# Substitutions in a nanobody directed at Mediator subunit 11

The target is Mediator of RNA polymerase II transcription subunit 11.

Target sequence: MANERLRVLEDVEKEIASVLQCAGNIVLELSKDKTNASFLDRQLIQFQTSVNRVESELTSQIRYLTQVKRTTVVLVCERQQFQQQSCSA

Starting nanobody, numbered sequentially along its chain: QVQLVESGGGLVQAGGSLRLSCAASGRLSSTAEIGWFRQAPGKEREFVAVVLWAAGYTDYAHSVKGRFTISRDNAKNTVYLQMNSLKPEDTAVYYCAVSQYGNFKGGDAYWGQGTQVTVSS

Predicted structure:
Amino acid sequence: MANERLRVLEDVEKEIASVLQCAGNIVLELSKDKTNASFLDRQLIQFQTSVNRVESELTSQIRYLTQVKRTTVVLVCERQQFQQQSCSA
Amino acid sequence: QVQLVESGGGLVQAGGSLRLSCAASGRLSSTAEIGWFRQAPGKEREFVAVVLWAAGYTDYAHSVKGRFTISRDNAKNTVYLQMNSLKPEDTAVYYCAVSQYGNFKGGDAYWGQGTQVTVSS
Repeated sequence: MANERLRVLEDVEKEIASVLQCAGNIVLELSKDKTNASFLDRQLIQFQTSVNRVESELTSQIRYLTQVKRTTVVLVCERQQFQQQSCSA
Repeated sequence: QVQLVESGGGLVQAGGSLRLSCAASGRLSSTAEIGWFRQAPGKEREFVAVVLWAAGYTDYAHSVKGRFTISRDNAKNTVYLQMNSLKPEDTAVYYCAVSQYGNFKGGDAYWGQGTQVTVSS
């Protein structure tokens, strides 16, 4: 497992935590008798930004894993042709 | 750990302009908010402007809208405050602050040392 990929997934986990923290901050502020509209507006923007980042990065990681899986199958098939195995099309 | 260094303060005549800089050391999170605050002698520290580090959204105190502009340069890890049409009542120590979730009153905010802005009439 590549160290760089693990670090990317750890960053996604932190961004997911940020989504939940922003949502919590919004709910707590809405429960107050007098709400700070500026703070709510900023937290909503942060929430949306974090959600978009999580979606984009997860999509990228899924696409990468799909491509790596496809490449691995090709390499295994090529090696097994040298060893009398073949991959049918 | 984030450390903030303000610069660009000084003495200027009323109607003049100054540009403040706030350079951050260390990584700023995607939810970071960087704000400028000011404190005149004998007064409470007050909000001036804020920018969301990742989103770029900005907001201002009513007293500075149309005169001050906050901006950020993510590559330089720096936030700027362009102050135009300065008035004597803008005289204060200006502080840069960063907060991960925009609550500057708690222990989660980091503050710079401040830079003096003096506007003479």

All structures and binding outcomes here are computed predictions, not laboratory measurements.

## Ser30Arg + Tyr101Phe

The starting nanobody is the first template. Its Ser30, in CDR1, hydrogen-bonds to target Glu15. Its Tyr101, in CDR3, rests against target Gln21 and Cys22, with a backbone hydrogen bond to Gln43. What happens when serine becomes arginine and tyrosine loses its hydroxyl?

Result: Predicted binding is improved, and this variant becomes the template. Arg30 forms a salt bridge with target Glu15, though it also lies against the like-charged Arg53. Phe101 keeps the tyrosine's contacts and adds target Ser18. Either the charge pair or the extra packing could explain the gain.

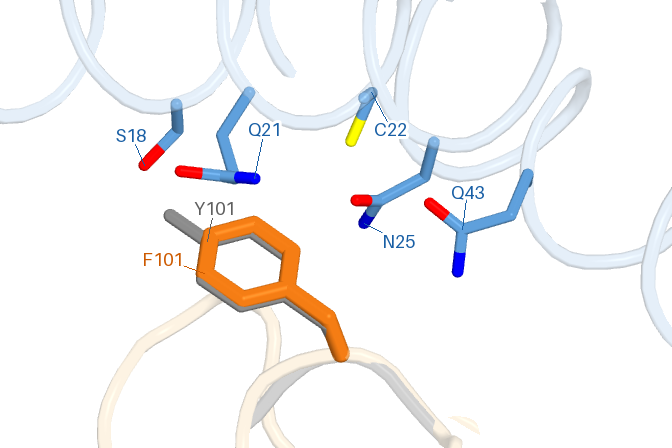
Tyr101Phe, with the old side chain in gray, the new one in orange, and target Ser18, Gln21, Cys22, Asn25 and Gln43 in blue. Throughout, dashed lines are the polar contacts of just the one model drawn; the text goes by what most predictions agree on, which may be fewer bonds.

## Phe101Leu

The ring of binder Phe101 lies across target Ser18, Gln21 and Cys22, while its backbone bonds to Gln43. Can leucine, hydrophobic but branched, do the same job?

Result: Computed binding goes down, so phenylalanine stays. Leu101 only grazes target Lys14, Ala17, Ser18 and Gln21, and the backbone bond is gone. A flat ring probably fits this helical surface better.

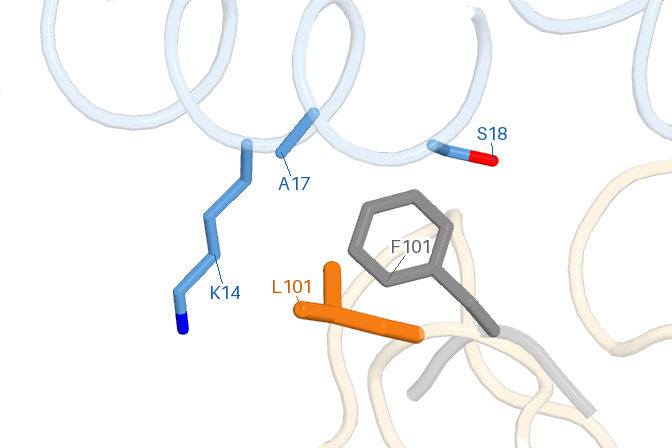
Phe101Leu near target Lys14, Ala17 and Ser18, with the old binder laid onto the new pose.

## Leu52Phe + Asp59Leu

In the binder's CDR2, Leu52 nestles among target Arg42, Ile45 and Gln46, and Asp59 hydrogen-bonds to target Ser38. How does the design fare with an aromatic ring at 52 and a nonpolar side chain at 59?

Result: Predicted binding is greatly reduced, and the template is kept. The variant cannot be placed reliably on the target, so there are no contacts to show which substitution is responsible.

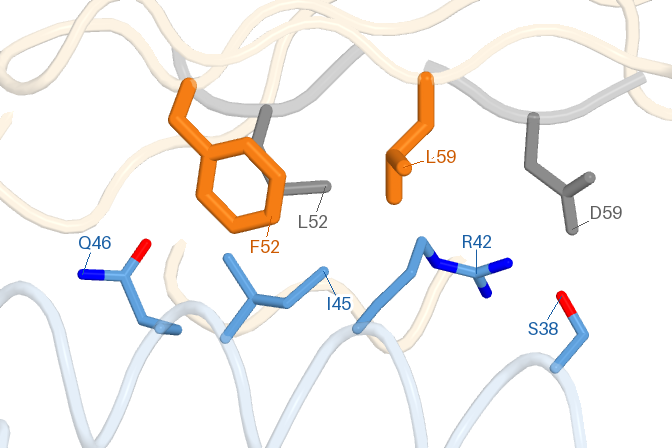
Leu52Phe + Asp59Leu with target Ser38, Arg42, Ile45 and Gln46.

## Leu52Phe

This variant leaves binder Asp59 in place and changes only the leucine that meets target Arg42, Ile45 and Gln46. What does phenylalanine do here by itself?

Result: Computed binding goes down sharply, and leucine is retained. Phe52 touches the same target residues, but binder Tyr57 loses its packing against target Arg42, and binder Asp59 loses its bond to target Ser38. The larger ring seems to make room for itself at its neighbours' expense.

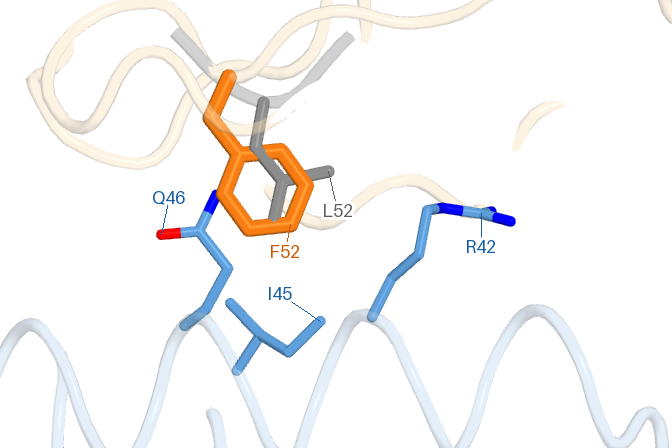
Leu52Phe beside target Arg42, Ile45 and Gln46.

## Asp59Gln

Binder Asp59 offers a short, negatively charged side chain to target Ser38. What follows when it becomes glutamine, which is longer and neutral but still polar?

Result: Computed binding goes up, and Gln59 joins the template. It hydrogen-bonds to the backbone of target Ser38 and to Arg42, and packs against both. Binder Glu33 also gains a hydrogen bond to target Gln46. The likely advantage is extra reach, combined with an amide that can both donate and accept hydrogen bonds.

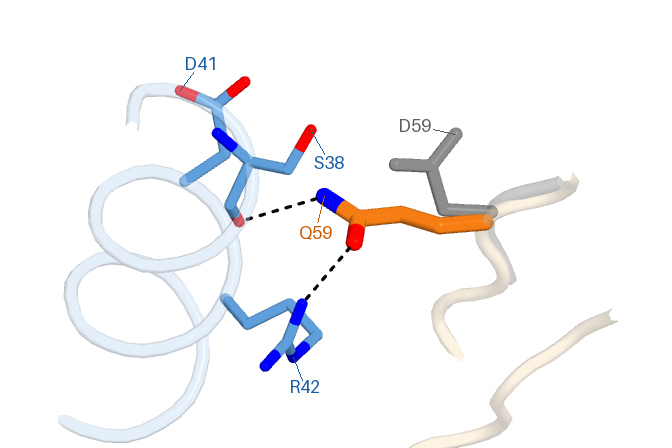
Asp59Gln with target Ser38, Asp41 and Arg42.

## Lys105Tyr

Lys105, in the binder's CDR3, has no lasting contact with the target. Does exchanging its positive charge for an aromatic ring matter?

Result: Predicted binding is essentially unchanged, and the template keeps lysine. Tyr105 finds no steady partner either, which suggests that this position lies outside the interface.

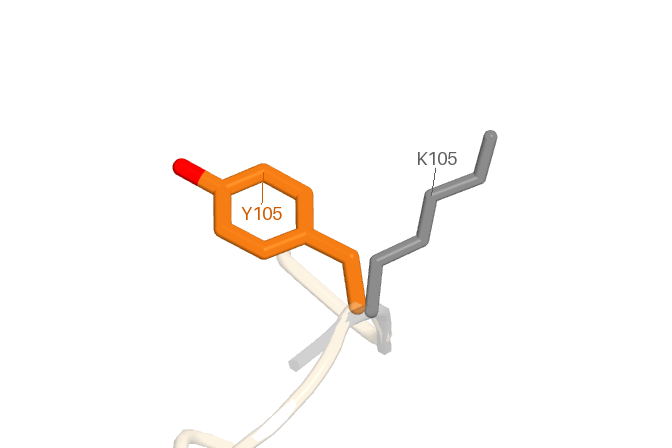
Lys105Tyr, with no target residue close enough to be drawn.

## Arg30Asp + Val50Thr

Binder Arg30 pairs with target Glu15 and lies against Arg53, while Val50, in CDR2, just brushes target Arg42. What is the effect of reversing the charge at 30 and adding a hydroxyl at 50?

Result: Predicted binding is much reduced, and neither substitution is carried forward. No dependable model of the complex emerges. Repulsion between Asp30 and target Glu15 is a plausible cause, but the threonine may contribute too.

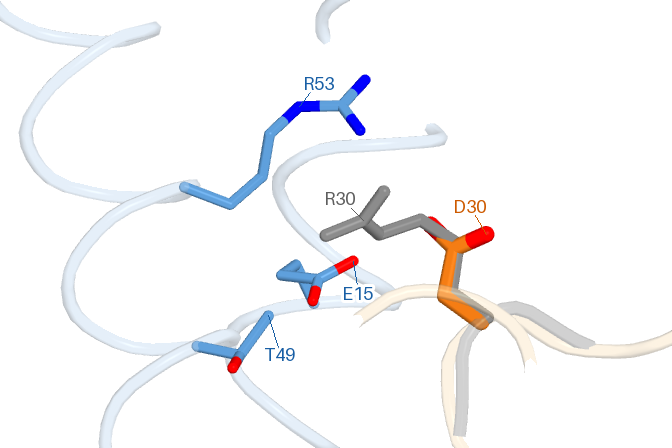
Arg30Asp near target Glu15, Thr49 and Arg53, with the variant laid onto the template's pose.

## Ala32Gln + Tyr57Trp

Binder Ala32, in CDR1, lightly touches target Gln46, and Tyr57, in CDR2, leans on target Arg42 and Ile45. How does the interface respond to a larger side chain at both positions?

Result: Computed binding goes down steeply, leaving the template as it is. Gln32 makes no stable contact, and Trp57 keeps target Ile45 but loses Arg42. Binder Thr31 and Glu33 both lose their hydrogen bonds to target Gln46. Added bulk at either position may disturb how the loops sit on this helix.

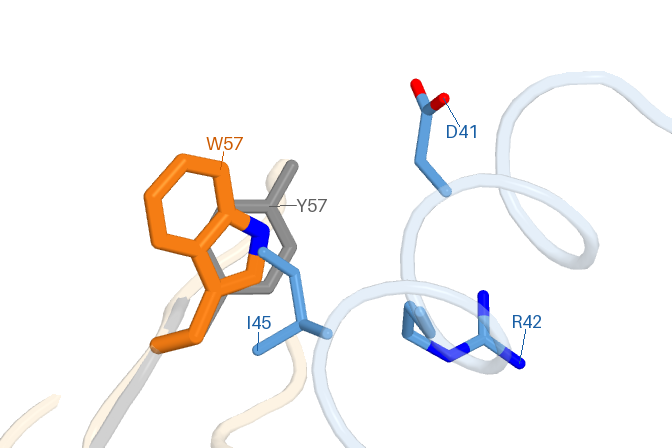
Tyr57Trp beside target Asp41, Arg42 and Ile45.

## Thr31Val + Phe101Met

The backbone of binder Thr31, in CDR1, bonds to target Gln46. Binder Phe101 covers target Ser18, Gln21 and Cys22 and bonds to Gln43. What if threonine's hydroxyl becomes a methyl group and the ring becomes a flexible methionine?

Result: Predicted binding is strongly reduced, so the template stands. Val31 loses hold of the target. Met101 keeps the backbone bond but packs only against target Gln21, and binder Arg30 loses its salt bridge. The cost may come from CDR1, from the thinner packing in CDR3, or from both.

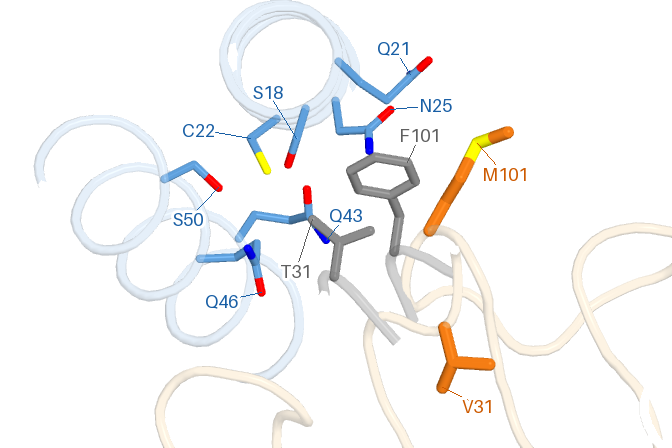
Thr31Val + Phe101Met with target Ser18, Gln21, Cys22, Asn25, Gln43, Gln46 and Ser50.

## Phe101Pro

Binder Phe101 uses its side chain on target Ser18, Gln21 and Cys22, and its backbone on Gln43. How does proline, whose ring closes onto the backbone, compare?

Result: Computed binding goes down by a wide margin, and Phe101 remains. The variant's position on the target is too uncertain to read contacts from. Proline removes the aromatic surface, lacks a backbone NH and restricts loop shape, any of which could be the cause.

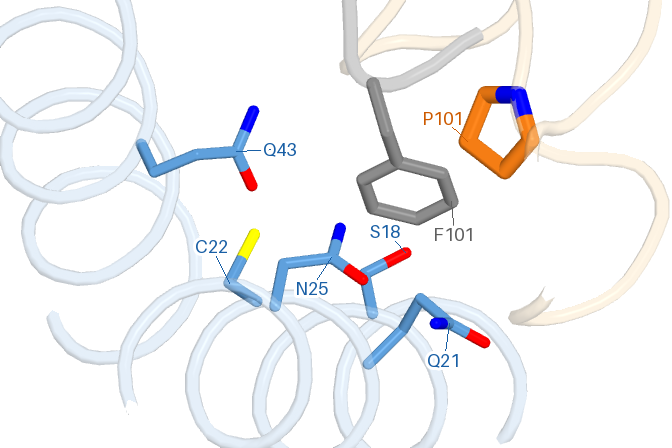
Phe101Pro near target Ser18, Gln21, Cys22, Asn25 and Gln43, with the variant laid onto the template's pose.

## Ala32Asp + Asn103Tyr

Binder Ala32 makes only glancing contact with target Gln46, and Asn103, in CDR3, has no steady partner. What comes of placing an acid at 32 and a tyrosine at 103?

Result: Predicted binding is improved, and both substitutions enter the template. Tyr103 hydrogen-bonds to target Asn25 and packs against Asn25 and Phe39, whereas Asp32 makes no lasting contact. Target Gln46 now bonds to the backbone of binder Arg30 instead of to Thr31 and Glu33, and binder Phe101 loses contact with target Ser18. The tyrosine's contacts offer a plausible explanation, although an effect of Asp32 on loop shape cannot be excluded.

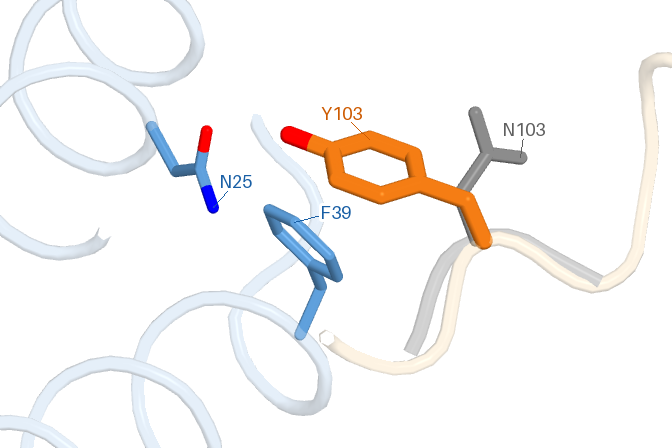
Asn103Tyr with target Asn25 and Phe39.

## Arg30Ser + Tyr103Asn

Binder Arg30 forms the salt bridge to target Glu15, and binder Tyr103 engages target Asn25 and Phe39. What happens when both return to their starting residues?

Result: Computed binding goes down, and the template keeps Arg30 and Tyr103. Ser30 hydrogen-bonds to target Glu15 and preserves the backbone bond to Gln46, but the salt bridge is gone and Asn103 has no stable contact. New packing by binder Thr31 and Phe101 apparently cannot compensate. The loss cannot be assigned to one position.

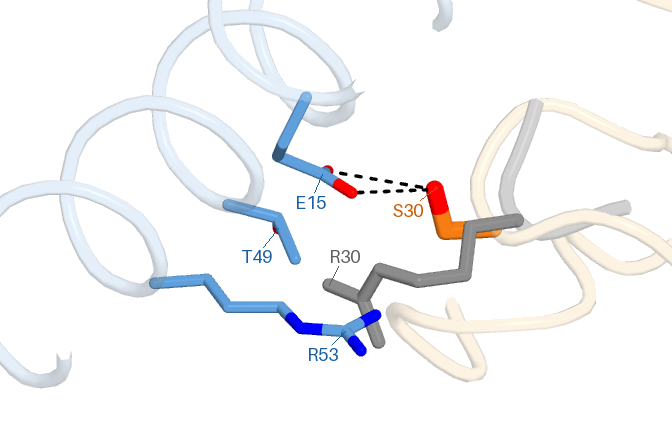
Arg30Ser beside target Glu15, Thr49 and Arg53.

## Arg30His + Tyr57Val

Binder Arg30 contacts target Glu15, Gln46 and Arg53, while binder Tyr57 spans target Arg42 and Ile45. How do the shorter histidine and valine perform in their places?

Result: Predicted binding is greatly reduced, and the variant is set aside. His30 still touches target Glu15 and Arg53 but makes neither the salt bridge nor the backbone bond. Val57 reaches only target Ile45, and binder Ala55 leaves target Thr49. These losses probably outweigh the contacts gained by binder Thr31, Val50 and Phe101.

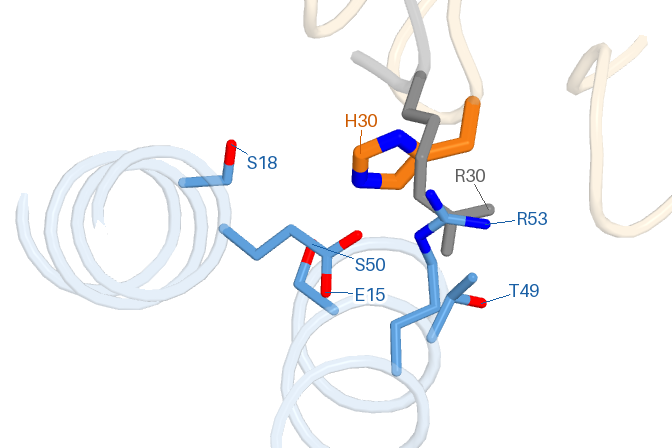
Arg30His with target Glu15, Ser18, Thr49, Ser50 and Arg53.

## Val50Tyr

Binder Val50 sits just within reach of target Arg42. What does a much larger tyrosine do from this position?

Result: Computed binding goes down sharply, so valine stays. The nanobody shifts on the target, and Tyr50 packs against and hydrogen-bonds to target Asn52. Binder Arg30 loses its packing on target Glu15 and its bond to Gln46, and binder Ala55 parts from target Thr49. The ring probably does not fit the original arrangement, so its new contact costs several established ones.

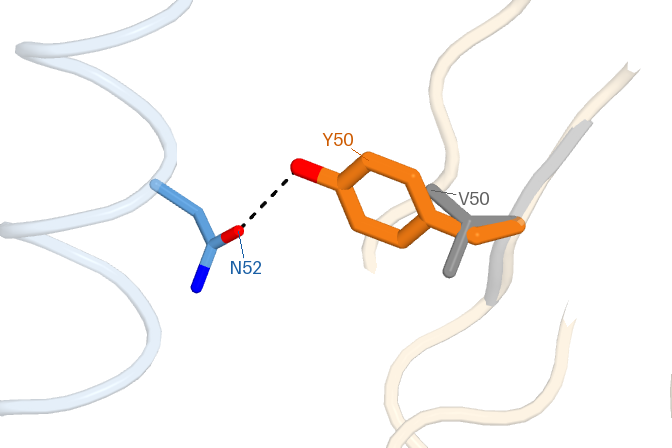
Val50Tyr near target Asn52, with the old binder laid onto the new pose.

## Ala55Ile + Phe101Tyr

Binder Ala55, in CDR2, rests on target Thr49, and binder Phe101 meets target Gln21, Cys22 and Gln43. What is the effect of enlarging the alanine and restoring the ring's hydroxyl?

Result: Predicted binding is reduced, and the template is retained. Ile55 touches target Ile45, Gln46 and Thr49, and Tyr101 matches the phenylalanine's contacts. Binder Thr31, Val50 and Tyr57 gain contacts, while Arg30 loses packing on target Glu15 and binder Leu52 on target Gln46. This mixture of gains and losses does not clearly explain the outcome.

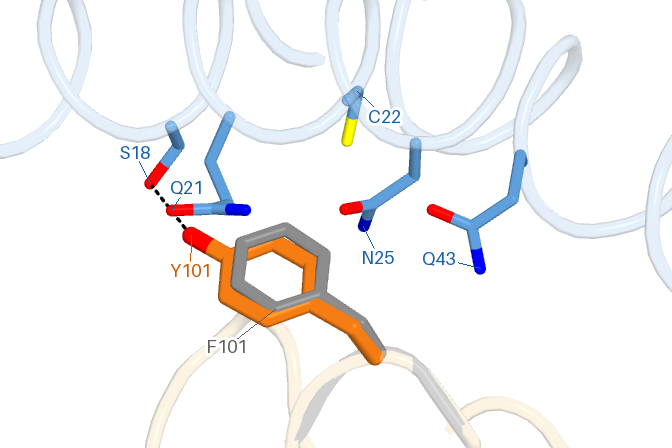
Phe101Tyr with target Ser18, Gln21, Cys22, Asn25 and Gln43.

## Ala55Lys

Binder Ala55 meets target Thr49 with a side chain that is just a methyl group. How does a long, positively charged lysine fare there?

Result: Computed binding goes down a long way, and alanine is kept. The prediction settles on no trustworthy arrangement of the complex. Crowding or the cost of burying a charge may be responsible, but no contacts confirm either.

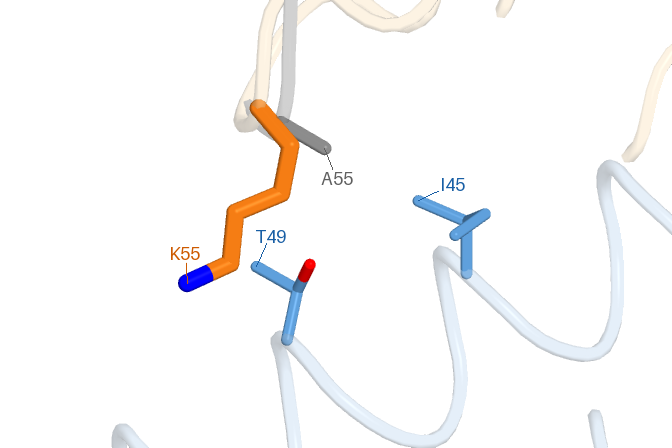
Ala55Lys near target Ile45 and Thr49, with the variant laid onto the template's pose.

## Ser30Arg + Ala32Asp + Asp59Gln + Tyr101Phe + Asn103Tyr

The best design carries these five substitutions. Its predicted binding is greatly improved over the starting nanobody, and its interface is modelled with confidence.

Final sequence: QVQLVESGGGLVQAGGSLRLSCAASGRLSRTDEIGWFRQAPGKEREFVAVVLWAAGYTQYAHSVKGRFTISRDNAKNTVYLQMNSLKPEDTAVYYCAVSQFGYFKGGDAYWGQGTQVTVSS

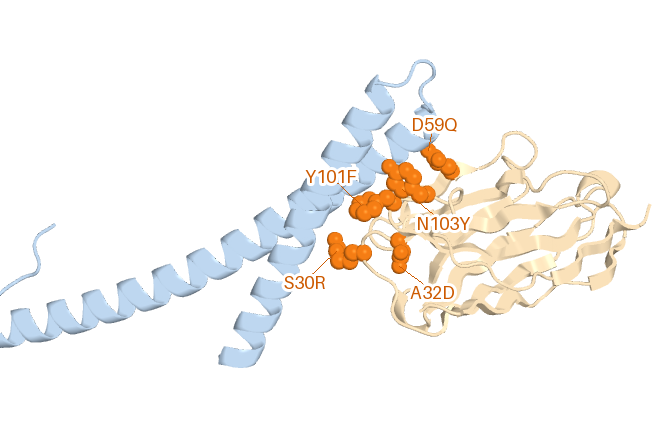
The whole final complex, with the target in pale blue, the binder in pale orange and the side chains that differ from the start as orange spheres.

## What this target wants from a binder

The predictions favor a binder that engages the target's helices with all three CDRs. In CDR1, they favor Arg30 opposite target Glu15, although it is never tested alone. Binder Glu33, which is never varied, supplies another salt bridge, to target Arg42.

In CDR2, they favor Leu52 and Tyr57 against target Arg42 and Ile45, small side chains at binder positions 50 and 55, and a glutamine at 59 that can hydrogen-bond to target Ser38 and Arg42. Asp59Gln is the only gain traced to a single substitution.

In CDR3, they favor two aromatic residues: Phe101 over target Gln21 and Cys22, with its backbone bonded to Gln43, and binder Tyr103 against target Asn25 and Phe39. Binder position 105 appears to matter little.

The predictions argue against Val50Tyr, Leu52Phe, Ala55Lys, and leucine or proline at binder position 101. Evidence from paired substitutions also cautions against replacing binder Arg30 or Tyr57. Across these variants, a larger side chain seems to improve predicted binding when it reaches a nearby partner while leaving the main existing contacts in place.